The target is an AcrR family transcriptional regulator from an unclassified Lactobacillus.

Target sequence: MNGKQKIAEQSRVWLWESLLKLLETNDYSEITITEIAQHADLTRKTFYNSFKNKDELLAYGYLKIIDTFIHEMVKIPLTERTAEHSLELFVNFWWDQKSFIQLLMRKKIYQKFMEVWQEQAINRYLEYNTTWKSNDPLENKFQASFVFGGLSNILATWLSSDEPMPPDQMMELIMKIIPK

Starting minibinder: GLSPNARRNANFLKMLYLFGMPPDEAERTERELNAAFEAEYARTGGRATLESLERAALDVLEEAERR

All structures and binding outcomes here are computed predictions, and none has been checked by experiment.

Binder F19, in the loop after helix 1, rests against the target's I70, V74 and R124. How does F19→M affect the predicted thermodynamic favourability of binding?

Result: It goes up. M19 keeps target I70 and V74, leaves R124 and picks up M73. A flexible methionine may fit this hydrophobic patch better than a rigid ring. The variant becomes the parent sequence, the best design so far, on which new mutations are made and judged.

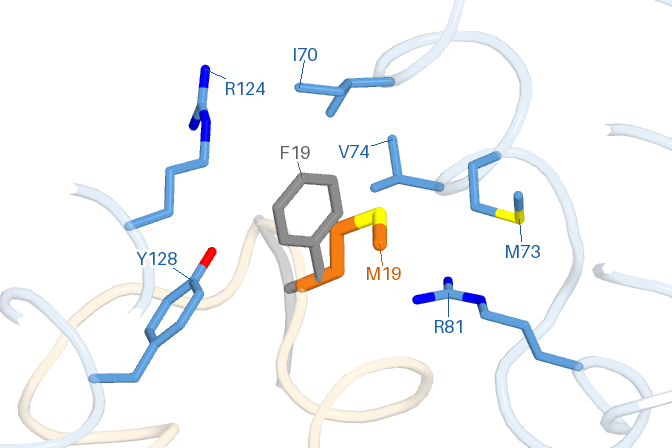
F19→M beside target I70, M73, V74 and R124, with the old side chain gray, the new one orange and target residues blue. The close-ups each come from a single predicted structure, whose polar contacts are dashed; the text goes by what most predictions agree on, which may be fewer bonds.

Y17, in binder helix 1, only grazes the target's L78 and R81. Is the predicted effect of Y17→F on affinity enhancing, neutral or detrimental?

Result: Strongly detrimental. The variant has no reliable bound pose and is dropped. Only a hydroxyl is removed, and the tyrosine's light contacts do not explain so large a loss.

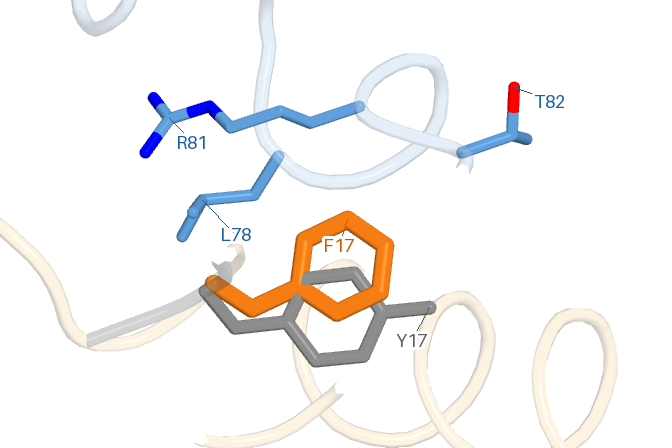
Y17→F overlaid on the parent's pose, near target L78, R81 and T82.

In binder helix 1, L16 lies against target S86 and makes a backbone hydrogen bond to R81, while P23 in helix 2 brushes target E127. With L16→E + P23→D, is modelled binding tightened or loosened?

Result: Loosened greatly, by the look of it, with no dependable pose. Partly burying a charge at position 16 could be costly, and D23 might repel target E127, but the two effects cannot be separated. The parent sequence stays.

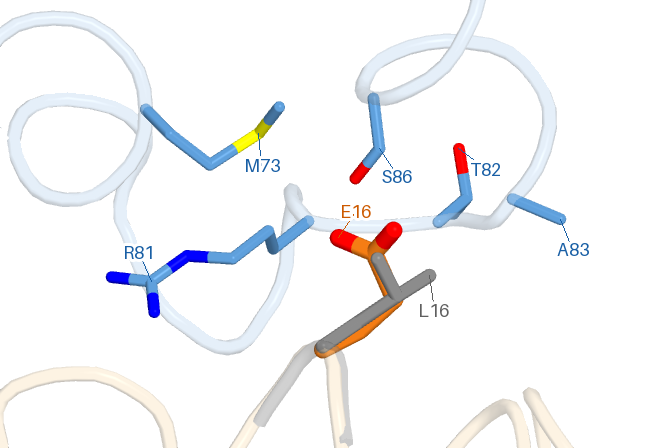
L16→E overlaid on the parent's pose, near target M73, R81 and S86.

L16→F on its own replaces that same binder leucine, with its contacts to target R81 and S86. Is this variant predicted to bind at least as well as the parent sequence?

Result: Yes, and it surpasses it. F16 keeps the backbone hydrogen bond and nestles among target M73, R81, S86 and L87, probably filling space that leucine left empty. Elsewhere, binder M19 trades target V74 for F69, P23 gains target Y128, and M15 loses target Y125. F16 is carried forward.

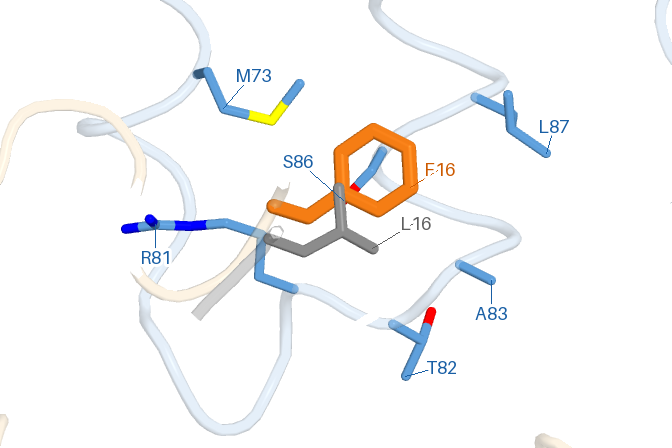
L16→F among target M73, R81, S86 and L87.

Binder F12, in helix 1, sits against target A83, L87, V147 and I178, while E38 in helix 2 skims target S134. What does F12→A + E38→H do to the computed favourability of binding?

Result: It goes down. A12 reaches only target V147, H38 has no lasting contact, and binder F16 stops packing against target R81. Gains elsewhere, including a hydrogen bond from binder N9 to the backbone of target P179, do not compensate. Emptying a hydrophobic pocket is the likelier cause, though neither mutation is tried alone. Both are discarded.

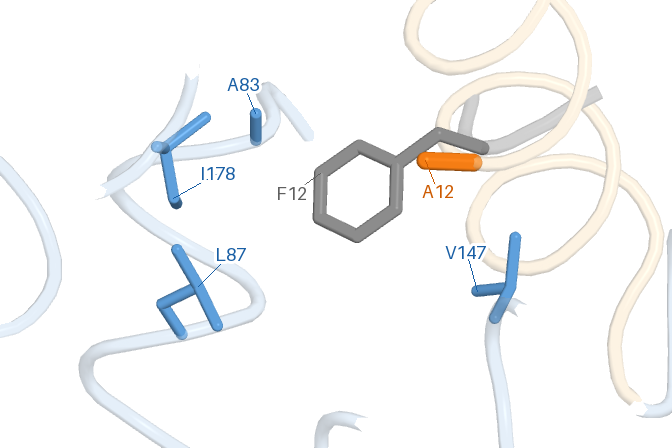
F12→A with target A83, L87, V147 and I178.

L18, in binder helix 1, makes only glancing contact with target Y125. Would you class L18→S as enhancing, neutral or detrimental for predicted affinity?

Result: Severely detrimental. No convincing complex emerges, so L18 stays. Its target contact is too light to explain this. Serine favours helices less than leucine and may unsettle the end of helix 1.

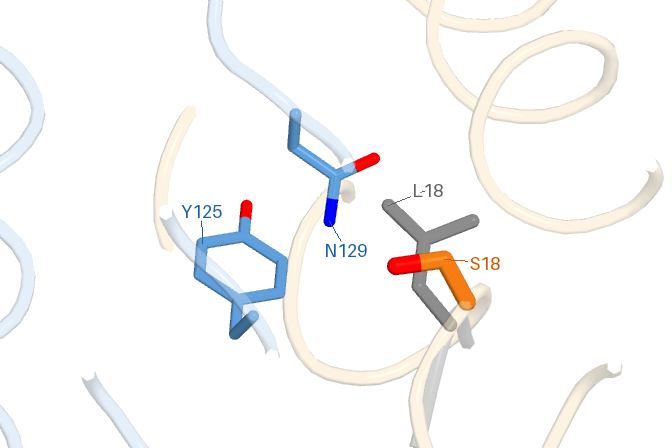
L18→S overlaid on the parent's pose, near target Y125 and N129.

Binder E54, in helix 3, leans on target T82 and hydrogen-bonds to the backbone of A83. Does E54→S tighten or loosen binding in the prediction?

Result: It appears to loosen it sharply, leaving no trustworthy pose. Serine is probably too short to reach the target backbone that glutamate's carboxylate holds. E54 is retained.

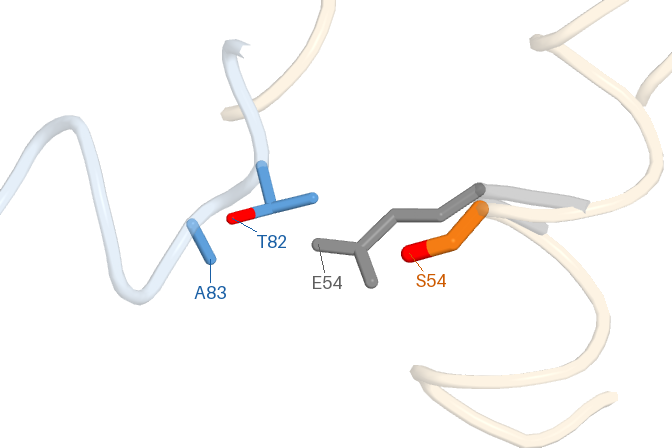
E54→S overlaid on the parent's pose, beside target T82 and A83.

Binder F16 is surrounded by target M73, R81, S86 and L87, with a backbone hydrogen bond to R81. If you need predicted binding at least as good as the parent's, does F16→Y clear that bar?

Result: No, it falls far short and finds no secure pose. The added hydroxyl may crowd the pocket or be buried without a partner. That would fit a site that accepts nonpolar leucine and prefers phenylalanine, which stays.

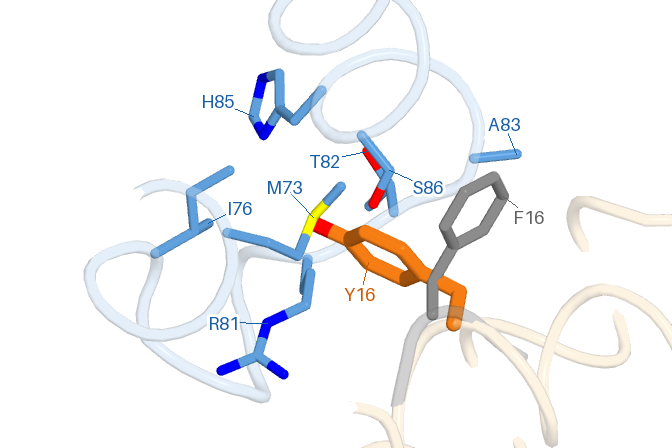
F16→Y overlaid on the parent's pose, near target M73, I76, R81 and S86.

Binder E27 in helix 2 lightly touches target Y128 and T131, loop residue R47 has no steady partner on the target, and A64 in helix 3 just reaches target L78. How does the modelled favourability of binding respond to E27→F + R47→N + A64→V?

Result: It rises. F27 packs against target W132 and V64 against target L78, while N47 stays out of the interface. Either new hydrophobic contact could be responsible, so the credit belongs to the set, which passes into the parent sequence.

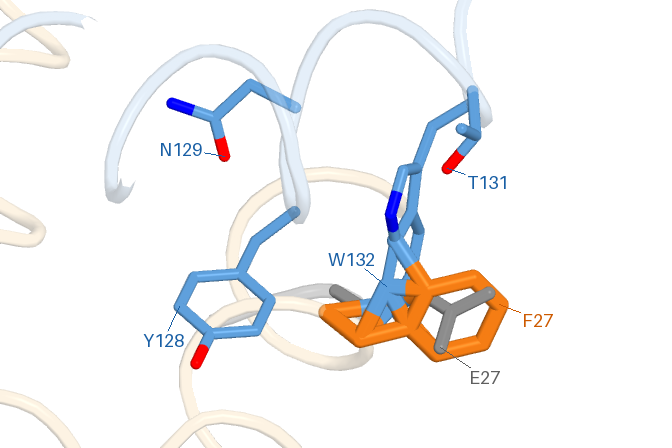
E27→F near target Y128, T131 and W132.

Binder L13, in helix 1, brushes target A83, F16 fills the pocket by target M73, R81, S86 and L87, and F27 rests on target W132. Is L13→V + F16→K + F27→L expected to enhance affinity, leave it alone or harm it?

Result: It harms it badly, and no reliable pose remains. A charged lysine in the largely nonpolar pocket is the chief suspect, although the smaller side chains at 13 and 27 may contribute. None is kept.

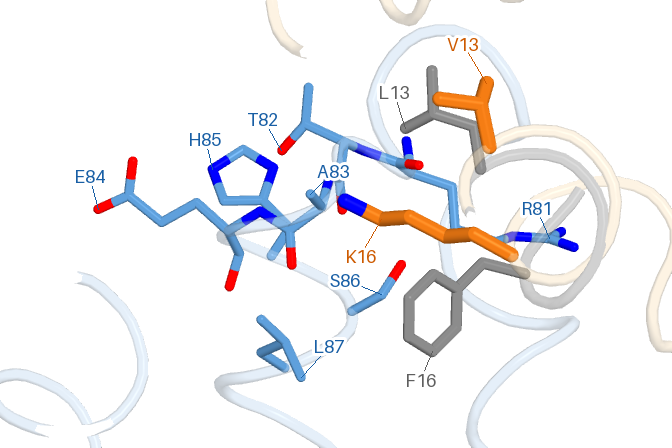
F16→K and L13→V overlaid on the parent's pose, near target R81, A83, S86 and L87.

N9, in binder helix 1, makes faint contact with P179 and K180 at the end of the target chain. With N9→I, is predicted binding tighter or looser?

Result: Tighter, by the look of it. I9 now packs against both residues. Its nonpolar side chain plausibly suits the proline ring and the hydrocarbon stem of the lysine better than an amide does. I9 joins the parent sequence.

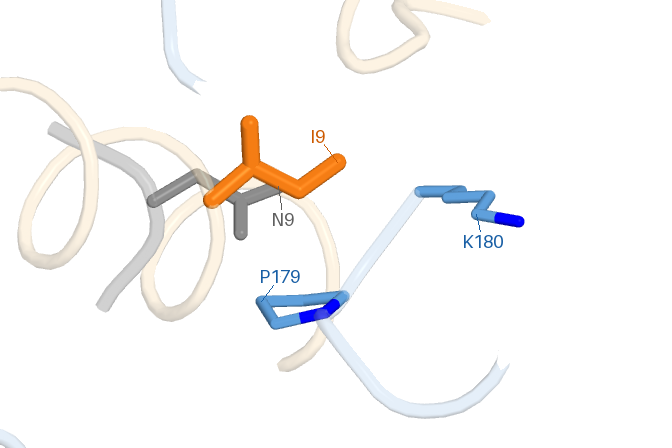
N9→I beside target P179 and K180.

In the parent sequence, A26 and E30 of binder helix 2 have no persistent contact with the target. Does A26→L + E30→Q at least match the parent's predicted binding?

Result: No, it falls short and is set aside. L26 meets target Y128, Q30 hydrogen-bonds to target N129, and binder R7 gains packing against target E139. However, binder N11 loses its hydrogen bond to target Q143. These shifts give no clear explanation, and they show that added contacts need not improve a design.

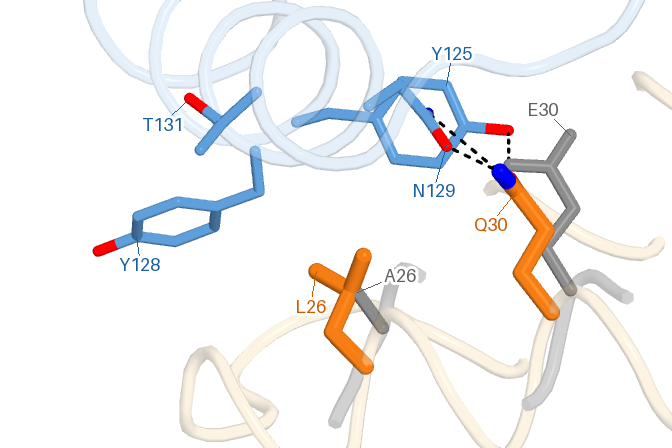
E30→Q and A26→L near target Y125, Y128 and N129.

Binder F16 contacts target M73, S86 and L87 and keeps its backbone hydrogen bond to R81, whereas A26 and A35 in helix 2 have no steady target contact. How does F16→T + A26→W + A35→Q affect the predicted favourability of binding?

Result: It drops steeply, with no credible pose, so the parent sequence stands. Small, polar threonine probably leaves the pocket underfilled, but the bulky W26 or the change at 35 could also be to blame.

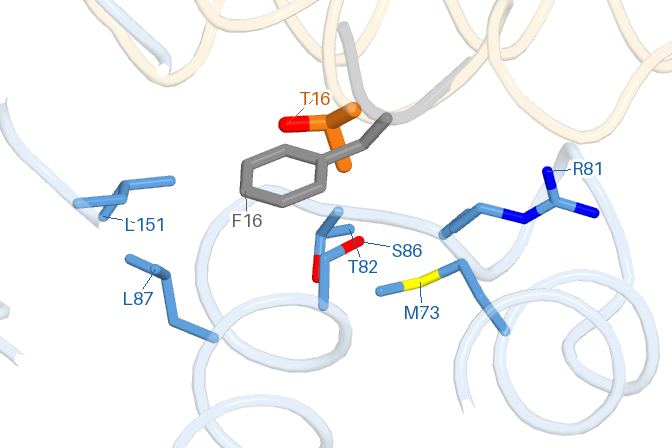
F16→T overlaid on the parent's pose, near target M73, S86, L87 and L151.

In the current parent, binder F27 lies against target Y128. Is F27→A enhancing, neutral or detrimental for modelled affinity?

Result: Highly detrimental. The complex no longer has a well-defined pose, and F27 stays. Losing the aromatic packing is a plausible cause. Earlier designs held a pose with glutamate here, so alanine may be too small, or the design may have come to depend on the ring.

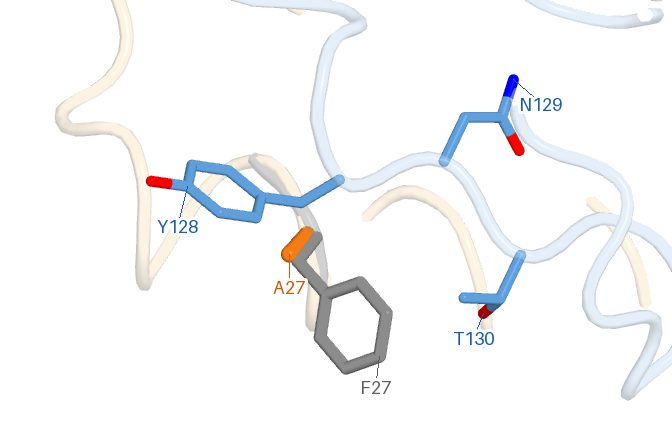
F27→A overlaid on the parent's pose, near target Y128, N129 and T130.

E62, in binder helix 3, rests on target T79. Does E62→K tighten or loosen computed binding?

Result: Seemingly neither. K62 touches target T79 just as glutamate did, which suggests that the contact relies on the side chain's hydrocarbon portion more than its charge. The parent sequence keeps E62.

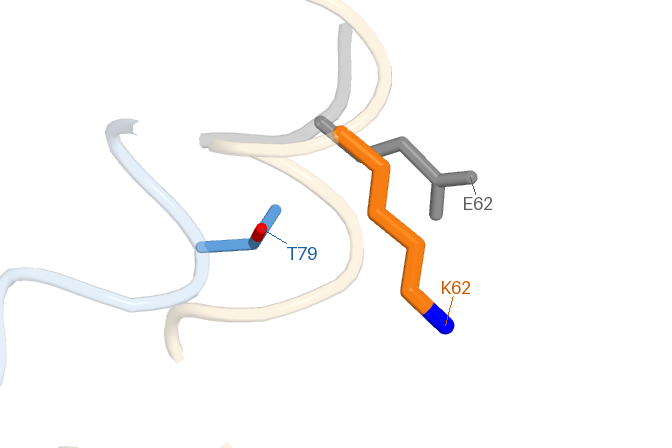
E62→K beside target T79.

Binder L2, in the opening loop, and N34 and F37, in helix 2, all lack lasting target contacts. Is L2→V + N34→K + F37→M predicted to be at least as good a binder as the parent sequence?

Result: No, it misses by a wide margin, yields no dependable pose and is dropped. The old contacts offer no explanation. The mutations might disturb the binder's own packing, or the new charge might be unwelcome.

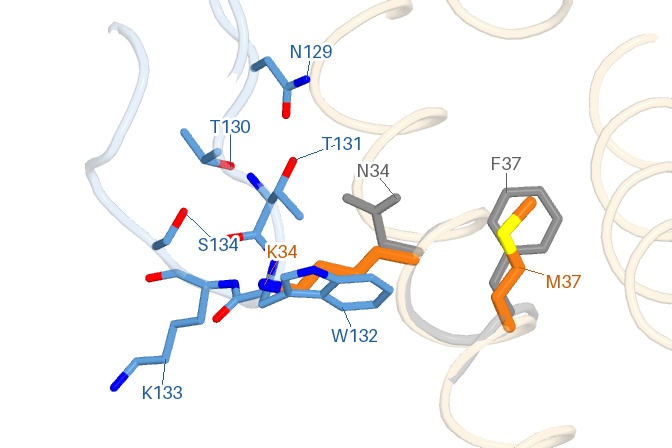
N34→K and F37→M overlaid on the parent's pose, near target T131, W132, K133 and S134.

Binder N11, in helix 1, packs against and hydrogen-bonds to target Q143, while N34 in helix 2 has no steady target partner. What does N11→A + N34→D do to the predicted favourability of binding?

Result: It goes up, and both mutations are kept. A11 still touches target Q143 without the hydrogen bond, and D34 forms one to target N140. Binder K14 also bonds to N140, M15 gains target F148, and P23 moves from target Y128 to R124. The smaller A11 may let the helices settle while D34 adds a polar link, but their shares are unknown.

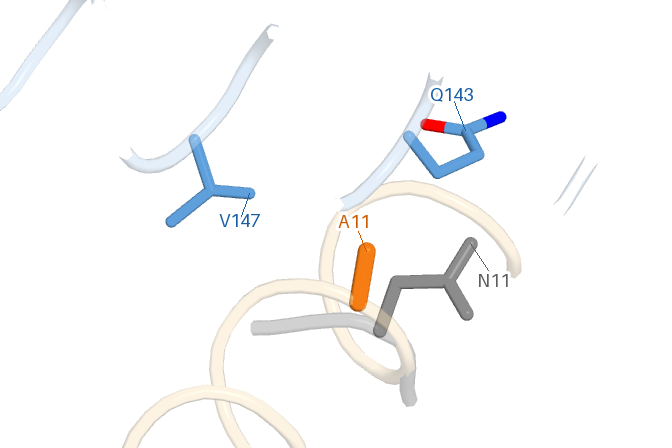
N11→A near target Q143 and V147.

That variant is the best design overall, with a confidently modelled interface and predicted binding far better than the start. It carries N9→I + N11→A + L16→F + F19→M + E27→F + N34→D + R47→N + A64→V.

Final sequence: GLSPNARRIAAFLKMFYLMGMPPDEAFRTERELDAAFEAEYARTGGNATLESLERAALDVLEEVERR

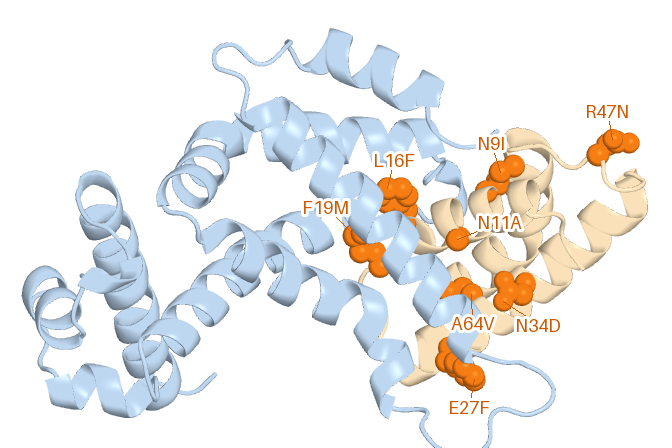
The whole final complex, with the target pale blue, the binder pale orange and side chains that differ from the start as orange spheres.

Against this target, the predictions favour a nonpolar core on binder helix 1 and the loop after it. Phenylalanine suits position 16, among target M73, S86 and L87, as flexible methionine suits 19, against target F69, I70 and M73, and isoleucine suits 9, against target P179 and K180. Binder F12 and M15 complete this core around target V147. At the edges, the preferred design sets aromatic F27 against target Y128 and P137, and V64 against target L78.

Polar contacts frame the core. Binder E54 holds the backbone of target A83, and E65 that of L78. Binder R7 and E30 form salt bridges with target E139 and R124 respectively, while K14, E30 and D34 hydrogen-bond to target N140, with alanine nearby at binder position 11. Position 62 accepts either charge.

The predictions disfavour polar or charged side chains at binder position 16, even tyrosine, and much smaller ones at 27, 54 and probably 12. They also favour leaving Y17 and L18 alone, since even a lightly engaged residue can be needed for a stable modelled complex.